# A nanobody against a CHAP domain-containing protein

The target is a CHAP domain-containing protein from Candidatus Minimicrobia vallesae, or possibly one domain of it.

Target sequence: MLFGISTTTSASRSWLTASVGNRYAAGNCTWYAYERRLQLGRPIGSFWGNANTWATSARAAGFVVNNTPAPGAIFQTVWGGYGYGHVGIVERVDGGVVYVCDMNYAGYGIISSRIVPLAEAVLYNFIH

Starting nanobody: QVQLQESGGGLVQAGGSLRLSCAASGTTVSENTSGWYRQAPGKEREFVATINFRGSTNYADSVKGRFTISRDNAKNTVYLQMNSLKPEDTAVYYCAVELRDGLFKLYWGQGTQVTVSS

The predicted pose of the binder on its target:
């Protein structure tokens, strides 16, 4: 995982190969968030829909959803993604900045990092 | 230049209804994602509803079943129909639009006050 700059990462077979149970489309932000959560030992549901519905789906599945970022939480917004929303993984919160790693923001299947000012976290959901 | 003008707020008794309007200029609502946020006194701004360019909608759990977001493409206007209003719905309601440039930049209206009494 790379922080602080947008990067293009050549995927290994193990990184891009869907884990058993990952029903999200490969190359999409939802696919990456599912895989990253699994890597972190914090698995999530396979049927949460498009990114813009994930906060609702996660809450229905018993996950804590709030506006407070924390490492390992899913960053979720109903904006972006051509109107279908966007998700990523909070990798670090430091110095008033939320560091998010995601896929399909910089391009299809491309893993990259972005920052979100902590003051703007109230506009987004974080799924723990 | 994108401008959003909200209207339709006011004072209403609990159980009542209001329809908020958000007239847009400088962009076409049918090609963007539009939404509503609200902010109650002393609280942080919270999500209410969105409608994307294909007409797909999302709602906060607290309003689902009571509020309906819609748009009229000919009038370039987004609506929030609010039914079964409760005192906890009291807030300034803000319209927001995201252009399809993909930079998470939101354009905001000035807000319209909704007050639900009793």

The site centers on a target loop carrying V78, W79, G80, Y82, G83 and Y84, with Y105 and the helical V122 and L123 nearby. Binder residues T33, Y37, T50, A96, E98 and L106 surround target W79. Numbering is sequential along each chain and follows no antibody scheme. All structures and effects described here are model predictions, untested by experiment.

## 1. F104T

Predicted affinity for the target is reduced after F104T. In the binder's CDR3, F104 rests against target G80, H86 and Y105, whereas the threonine variant cannot be placed reliably. A small polar side chain probably covers too little of this patch, and F104 stays.

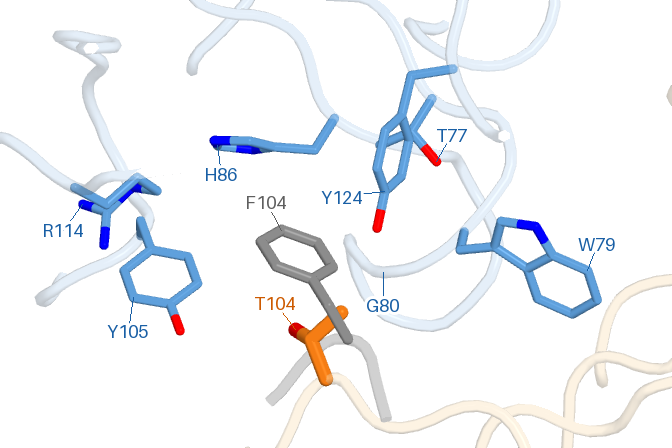
F104T overlaid on the earlier pose, with the old side chain gray, the new one orange and target residues, including G80, H86 and Y105, blue. Each close-up shows one of several predicted models, with close polar atoms joined by dashes; only those that persist from model to model count as bonds in the text.

## 2. N58K + E98Q

Binding after N58K + E98Q is predicted to be weaker. Binder N58 hydrogen-bonds to the backbone of target N52, while binder E98 lies against target W79 and bonds to the backbone of G80. The variant has no dependable pose. Either mutation could disturb a backbone bond, and neither is kept.

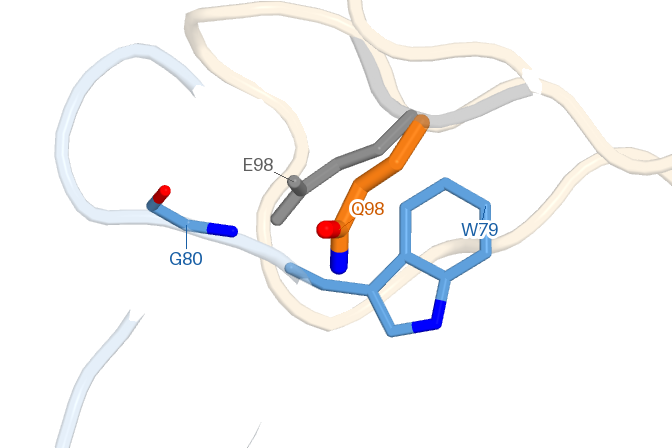
E98Q overlaid on the earlier pose, beside target W79 and G80.

## 3. R54E + F104L

By the model's reckoning, R54E + F104L binds more strongly than the starting design and becomes the best design so far. In CDR2, E54 preserves the arginine's hydrogen bond to target Y84 and adds packing against it. L104 keeps target Y105 but exchanges G80 and H86 for F3. Leucine is more hydrophobic than threonine, which may suit these aromatic partners, although either mutation could supply the gain.

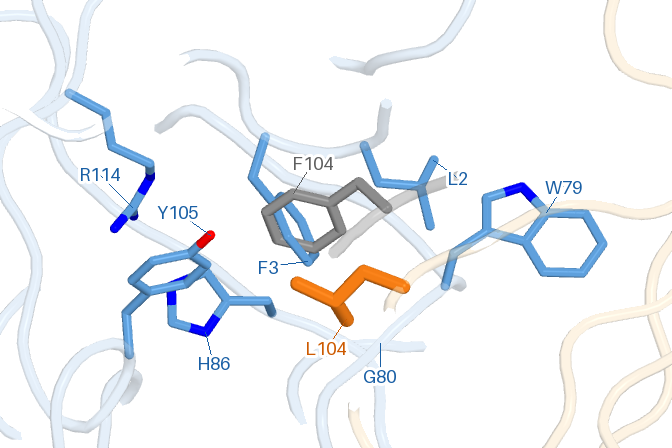
F104L among target L2, F3, W79, H86 and Y105.

## 4. L103K

Computed affinity improves with L103K, which is carried forward. This CDR3 leucine has no lasting target contact, and lysine only grazes target M1, while binder E98 gains a contact with target L2. Lysine may suit a solvent-facing position better, but its own contacts explain little.

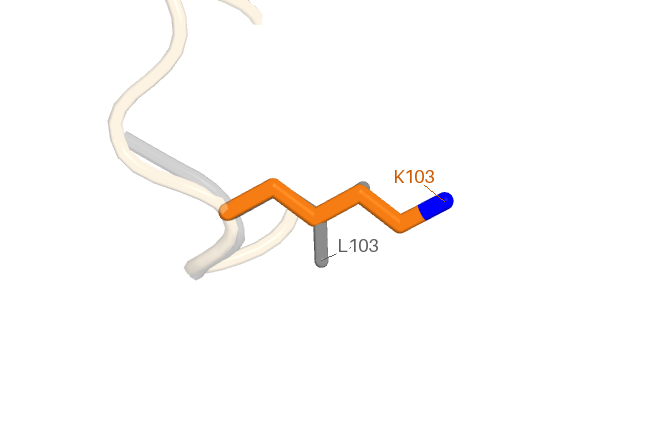
L103K, with no target residue close enough to draw.

## 5. T33A

Modelled binding after T33A is far weaker, so threonine stays. T33 in CDR1 sits against target W79, and with alanine the complex has no well-defined arrangement. The threonine's branched side chain probably forms part of the wall around the indole ring, where alanine would leave a gap.

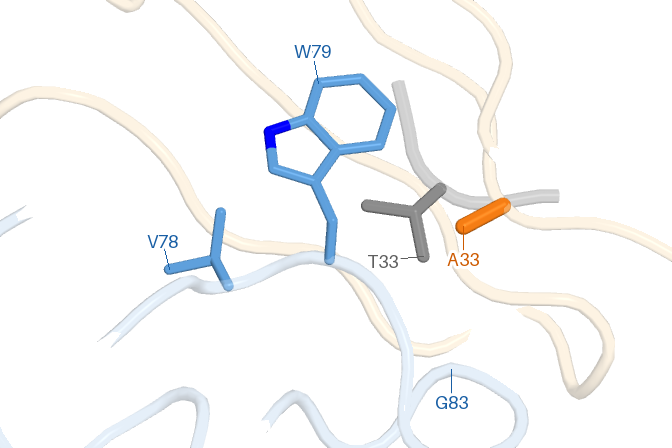
T33A beside target V78, W79 and G83.

## 6. S56R + L104G

The model makes S56R + L104G a weaker binder than the best design so far. In CDR2, S56 skims target N52 and T53, and arginine settles against T53. L104 by now meets target L2, F3 and Y105 and shares a backbone hydrogen bond with L2. Glycine holds none of these contacts, and binder E98 and L106 also lose target L2. The lost hydrophobic packing plausibly outweighs the arginine's contact, and both mutations are dropped.

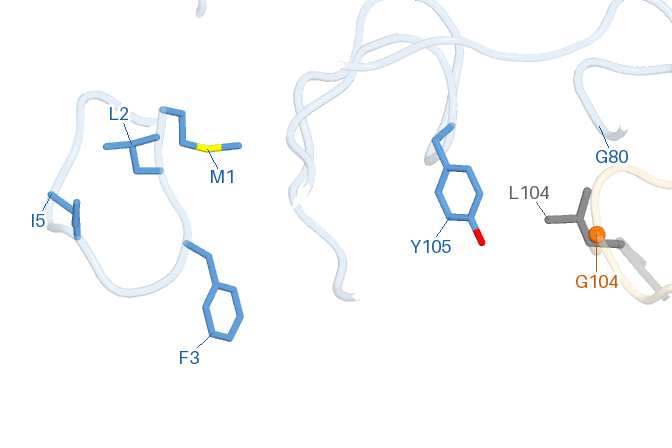
L104G near target L2, F3 and Y105.

## 7. T33D + D101N

Predicted affinity falls sharply after T33D + D101N, and the pair is discarded. Beforehand, binder T33 touches target W79 and D101 in CDR3 just reaches target Y82; afterward, no pose is trustworthy. A charge beside the indole is the likelier cause, given that alanine also fares badly at position 33, but the mutations are not separated.

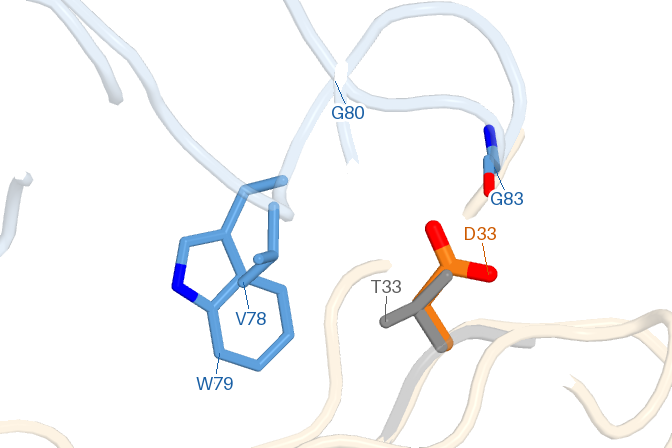
T33D overlaid on the earlier pose, near target V78, W79 and G80.

## 8. E98Q + L104F

Binding after E98Q + L104F is computed to be weaker, and neither is retained. Q98 still touches target W79 and bonds to the G80 backbone, but loses L2. F104 returns to target G80 and H86, keeping Y105 and giving up L2 and F3. Binder Y37 and N58 also lose their bonds to the backbones of target L123 and N52, which suggests a disturbance reaching beyond CDR3.

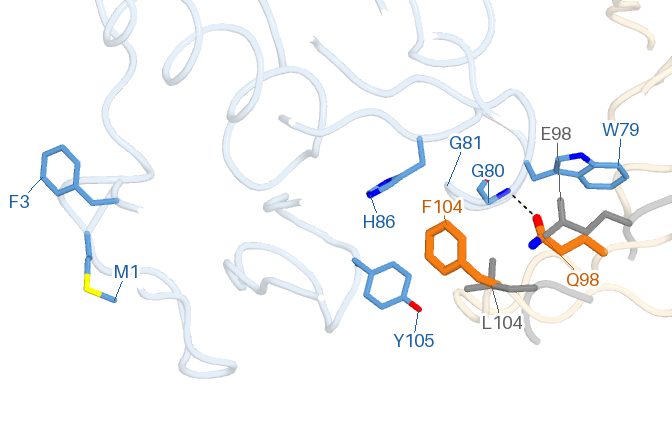
E98Q + L104F among target F3, W79, G80, H86 and Y105.

## 9. N58T + R100M

In the model, N58T + R100M binds less well than the best design so far and is set aside. Binder N58 bonds to the backbone of target N52 and leans on V78, while threonine scarcely reaches either. In CDR3, M100 keeps the arginine's packing with target Y82, but its side chain cannot donate the hydrogen bond to that residue's backbone. Binder F47 gains target V78, yet CDR3 loosens from target L2 and F3. The lost hydrogen bonds may explain the decline.

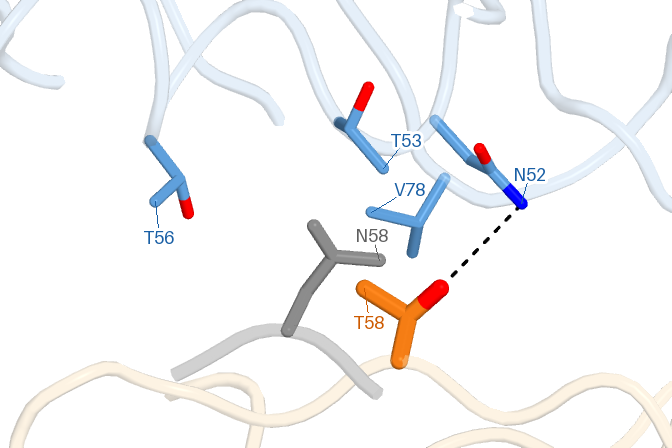
N58T near target N52, T53, T56 and V78.

## 10. F53Y + L104F

Expected affinity is reduced after F53Y + L104F, so neither is kept. F53 in CDR2 lies against target G83 and Y84, whereas tyrosine merely brushes Y82. F104 meets target H86 and Y105 but leaves L2 and F3. The pose shifts, with binder F47 gaining target V78 and binder E98 and L106 losing target L2. Either larger side chain might displace the binder.

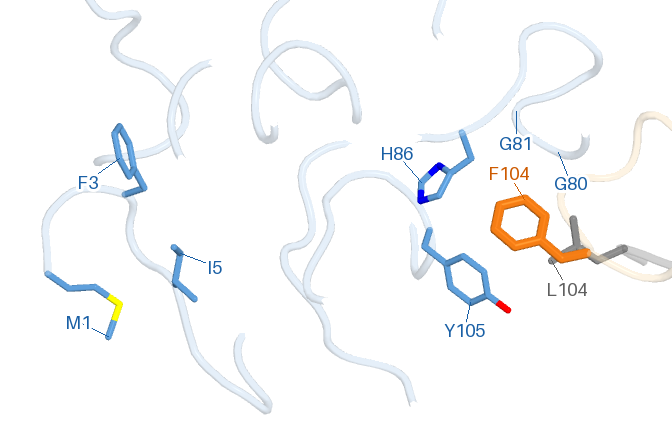
L104F near target F3, G80, H86 and Y105.

## 11. G102P + L106S

Binding after G102P + L106S is predicted to be much weaker, and the pair is dropped. In CDR3, G102 lightly touches target Y82, and L106 contacts target L2 and W79. The model finds no convincing placement for the variant. Serine may remove hydrophobic cover from target W79, proline may constrain the loop, or both.

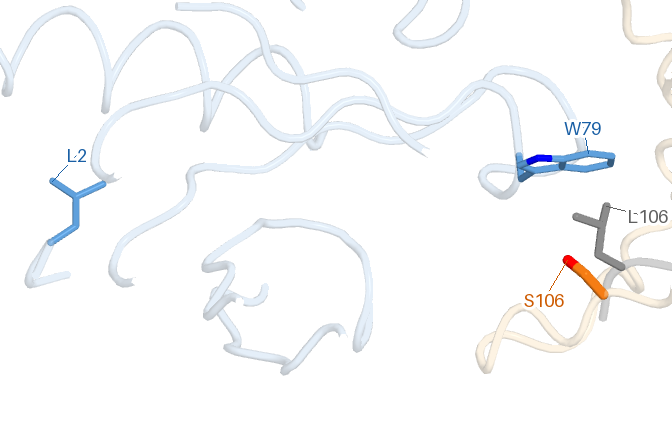
L106S beside target L2 and W79.

## 12. S56A + L104I

By the model's estimate, S56A + L104I is a far weaker binder than the best design so far and is rejected. A56 loses the serine's faint contact with target N52 and T53. I104 keeps target Y105 but trades L2 and F3 for H86, and binder E98 and L106 lose target L2 too. Binder F47, N52 and F53 gain target V78, G83 and Y82, respectively. Branching close to the backbone may fit position 104 poorly, though the contacts do not explain so large a drop.

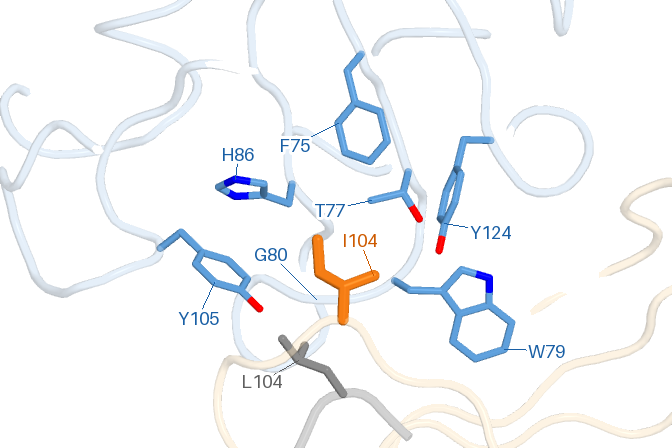
L104I among target F75, W79, H86 and Y105.

## 13. E54D

Computed affinity is greatly reduced by E54D, so glutamate stays. Binder E54 both hydrogen-bonds to and lies against target Y84, while the aspartate variant has no reliable pose. With the same charge and one methylene fewer, aspartate probably lacks the reach that glutamate and arginine share.

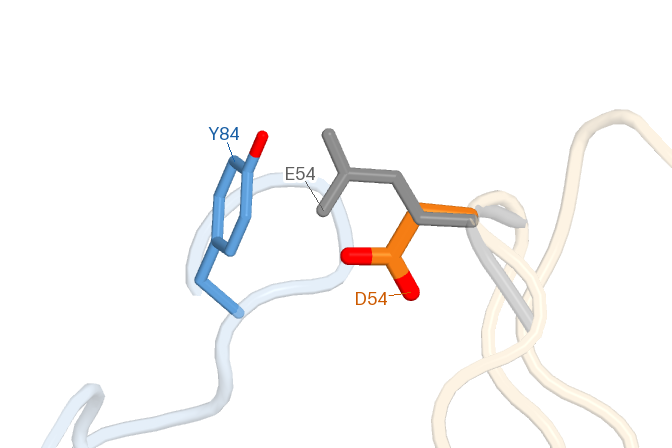
E54D overlaid on the earlier pose, beside target Y84.

## 14. T50S + Y59W

Modelled binding after T50S + Y59W is stronger, and both CDR2 mutations are carried forward. S50 keeps the threonine's contact with target V78 but releases W79. Binder Y59 has no steady partner, and tryptophan just reaches target T56 and R59. Binder F47 gains target V78, and binder N58 bonds to target T56. The pair may seat CDR2 better against the target helix.

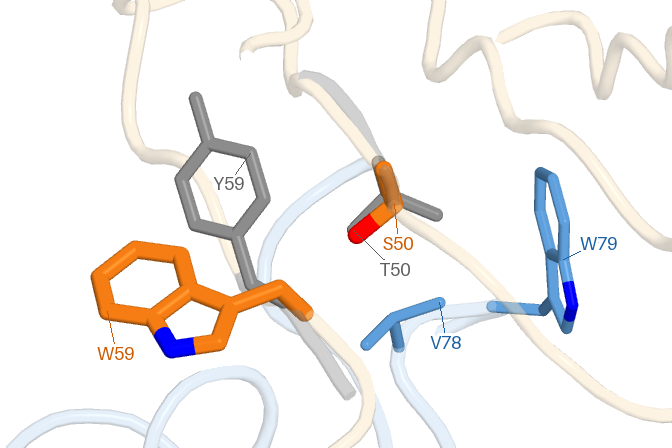
T50S + Y59W with target V78 and W79.

## 15. D101G

The model rates D101G a stronger binder than the best design so far, and it is kept. Aspartate and glycine alike only graze target Y82. Nearby, binder K103 gains target Y105 and binder L104 gains target F75 and W79, although binder N58 loses its bond to target T56. Glycine's flexibility, or the removal of a charge, may let CDR3 settle onto these aromatic rings.

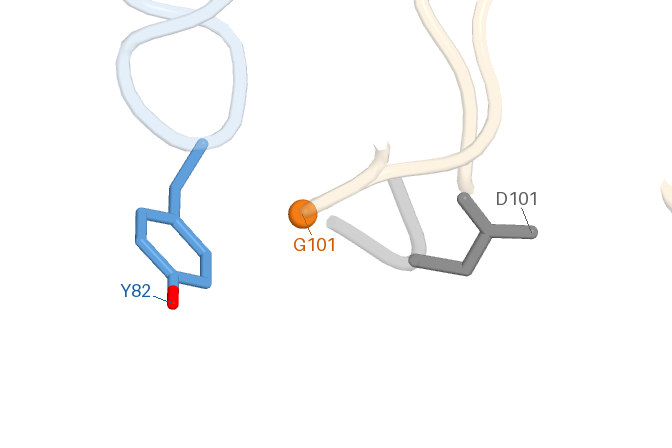
D101G beside target Y82.

## The resulting design

The best design overall carries T50S + R54E + Y59W + D101G + L103K + F104L. It is predicted to bind far better than the start, through a confidently modelled interface that includes a salt bridge from binder D61 to target R59.

Final sequence: QVQLQESGGGLVQAGGSLRLSCAASGTTVSENTSGWYRQAPGKEREFVASINFEGSTNWADSVKGRFTISRDNAKNTVYLQMNSLKPEDTAVYYCAVELRGGKLKLYWGQGTQVTVSS

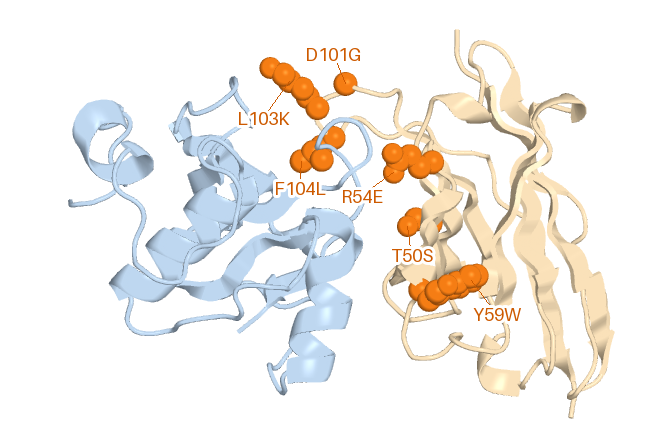
The final complex, with the target pale blue, the binder pale orange and the mutated side chains as orange spheres.

## What the target wants

The predictions favor a close enclosure of target W79 by binder T33, Y37, A96, E98, L104 and L106, with framework Y37 and W108 covering target L123. They favor a side chain at binder position 54 long enough to reach target Y84, and hydrogen bonds from binder E98 and R100 to the backbones of target G80 and Y82. In CDR3, G101 and K103 each help as single mutations. Leucine appears best at 104, though it is only compared alongside other changes, and S50 and W59 are supported only as a pair.

The clearest things to avoid in the binder are alanine at 33, aspartate at 54 and threonine at 104. Paired mutations also cast suspicion on a charge at 33, proline at 102, serine at 106, and glycine, isoleucine or phenylalanine in place of L104.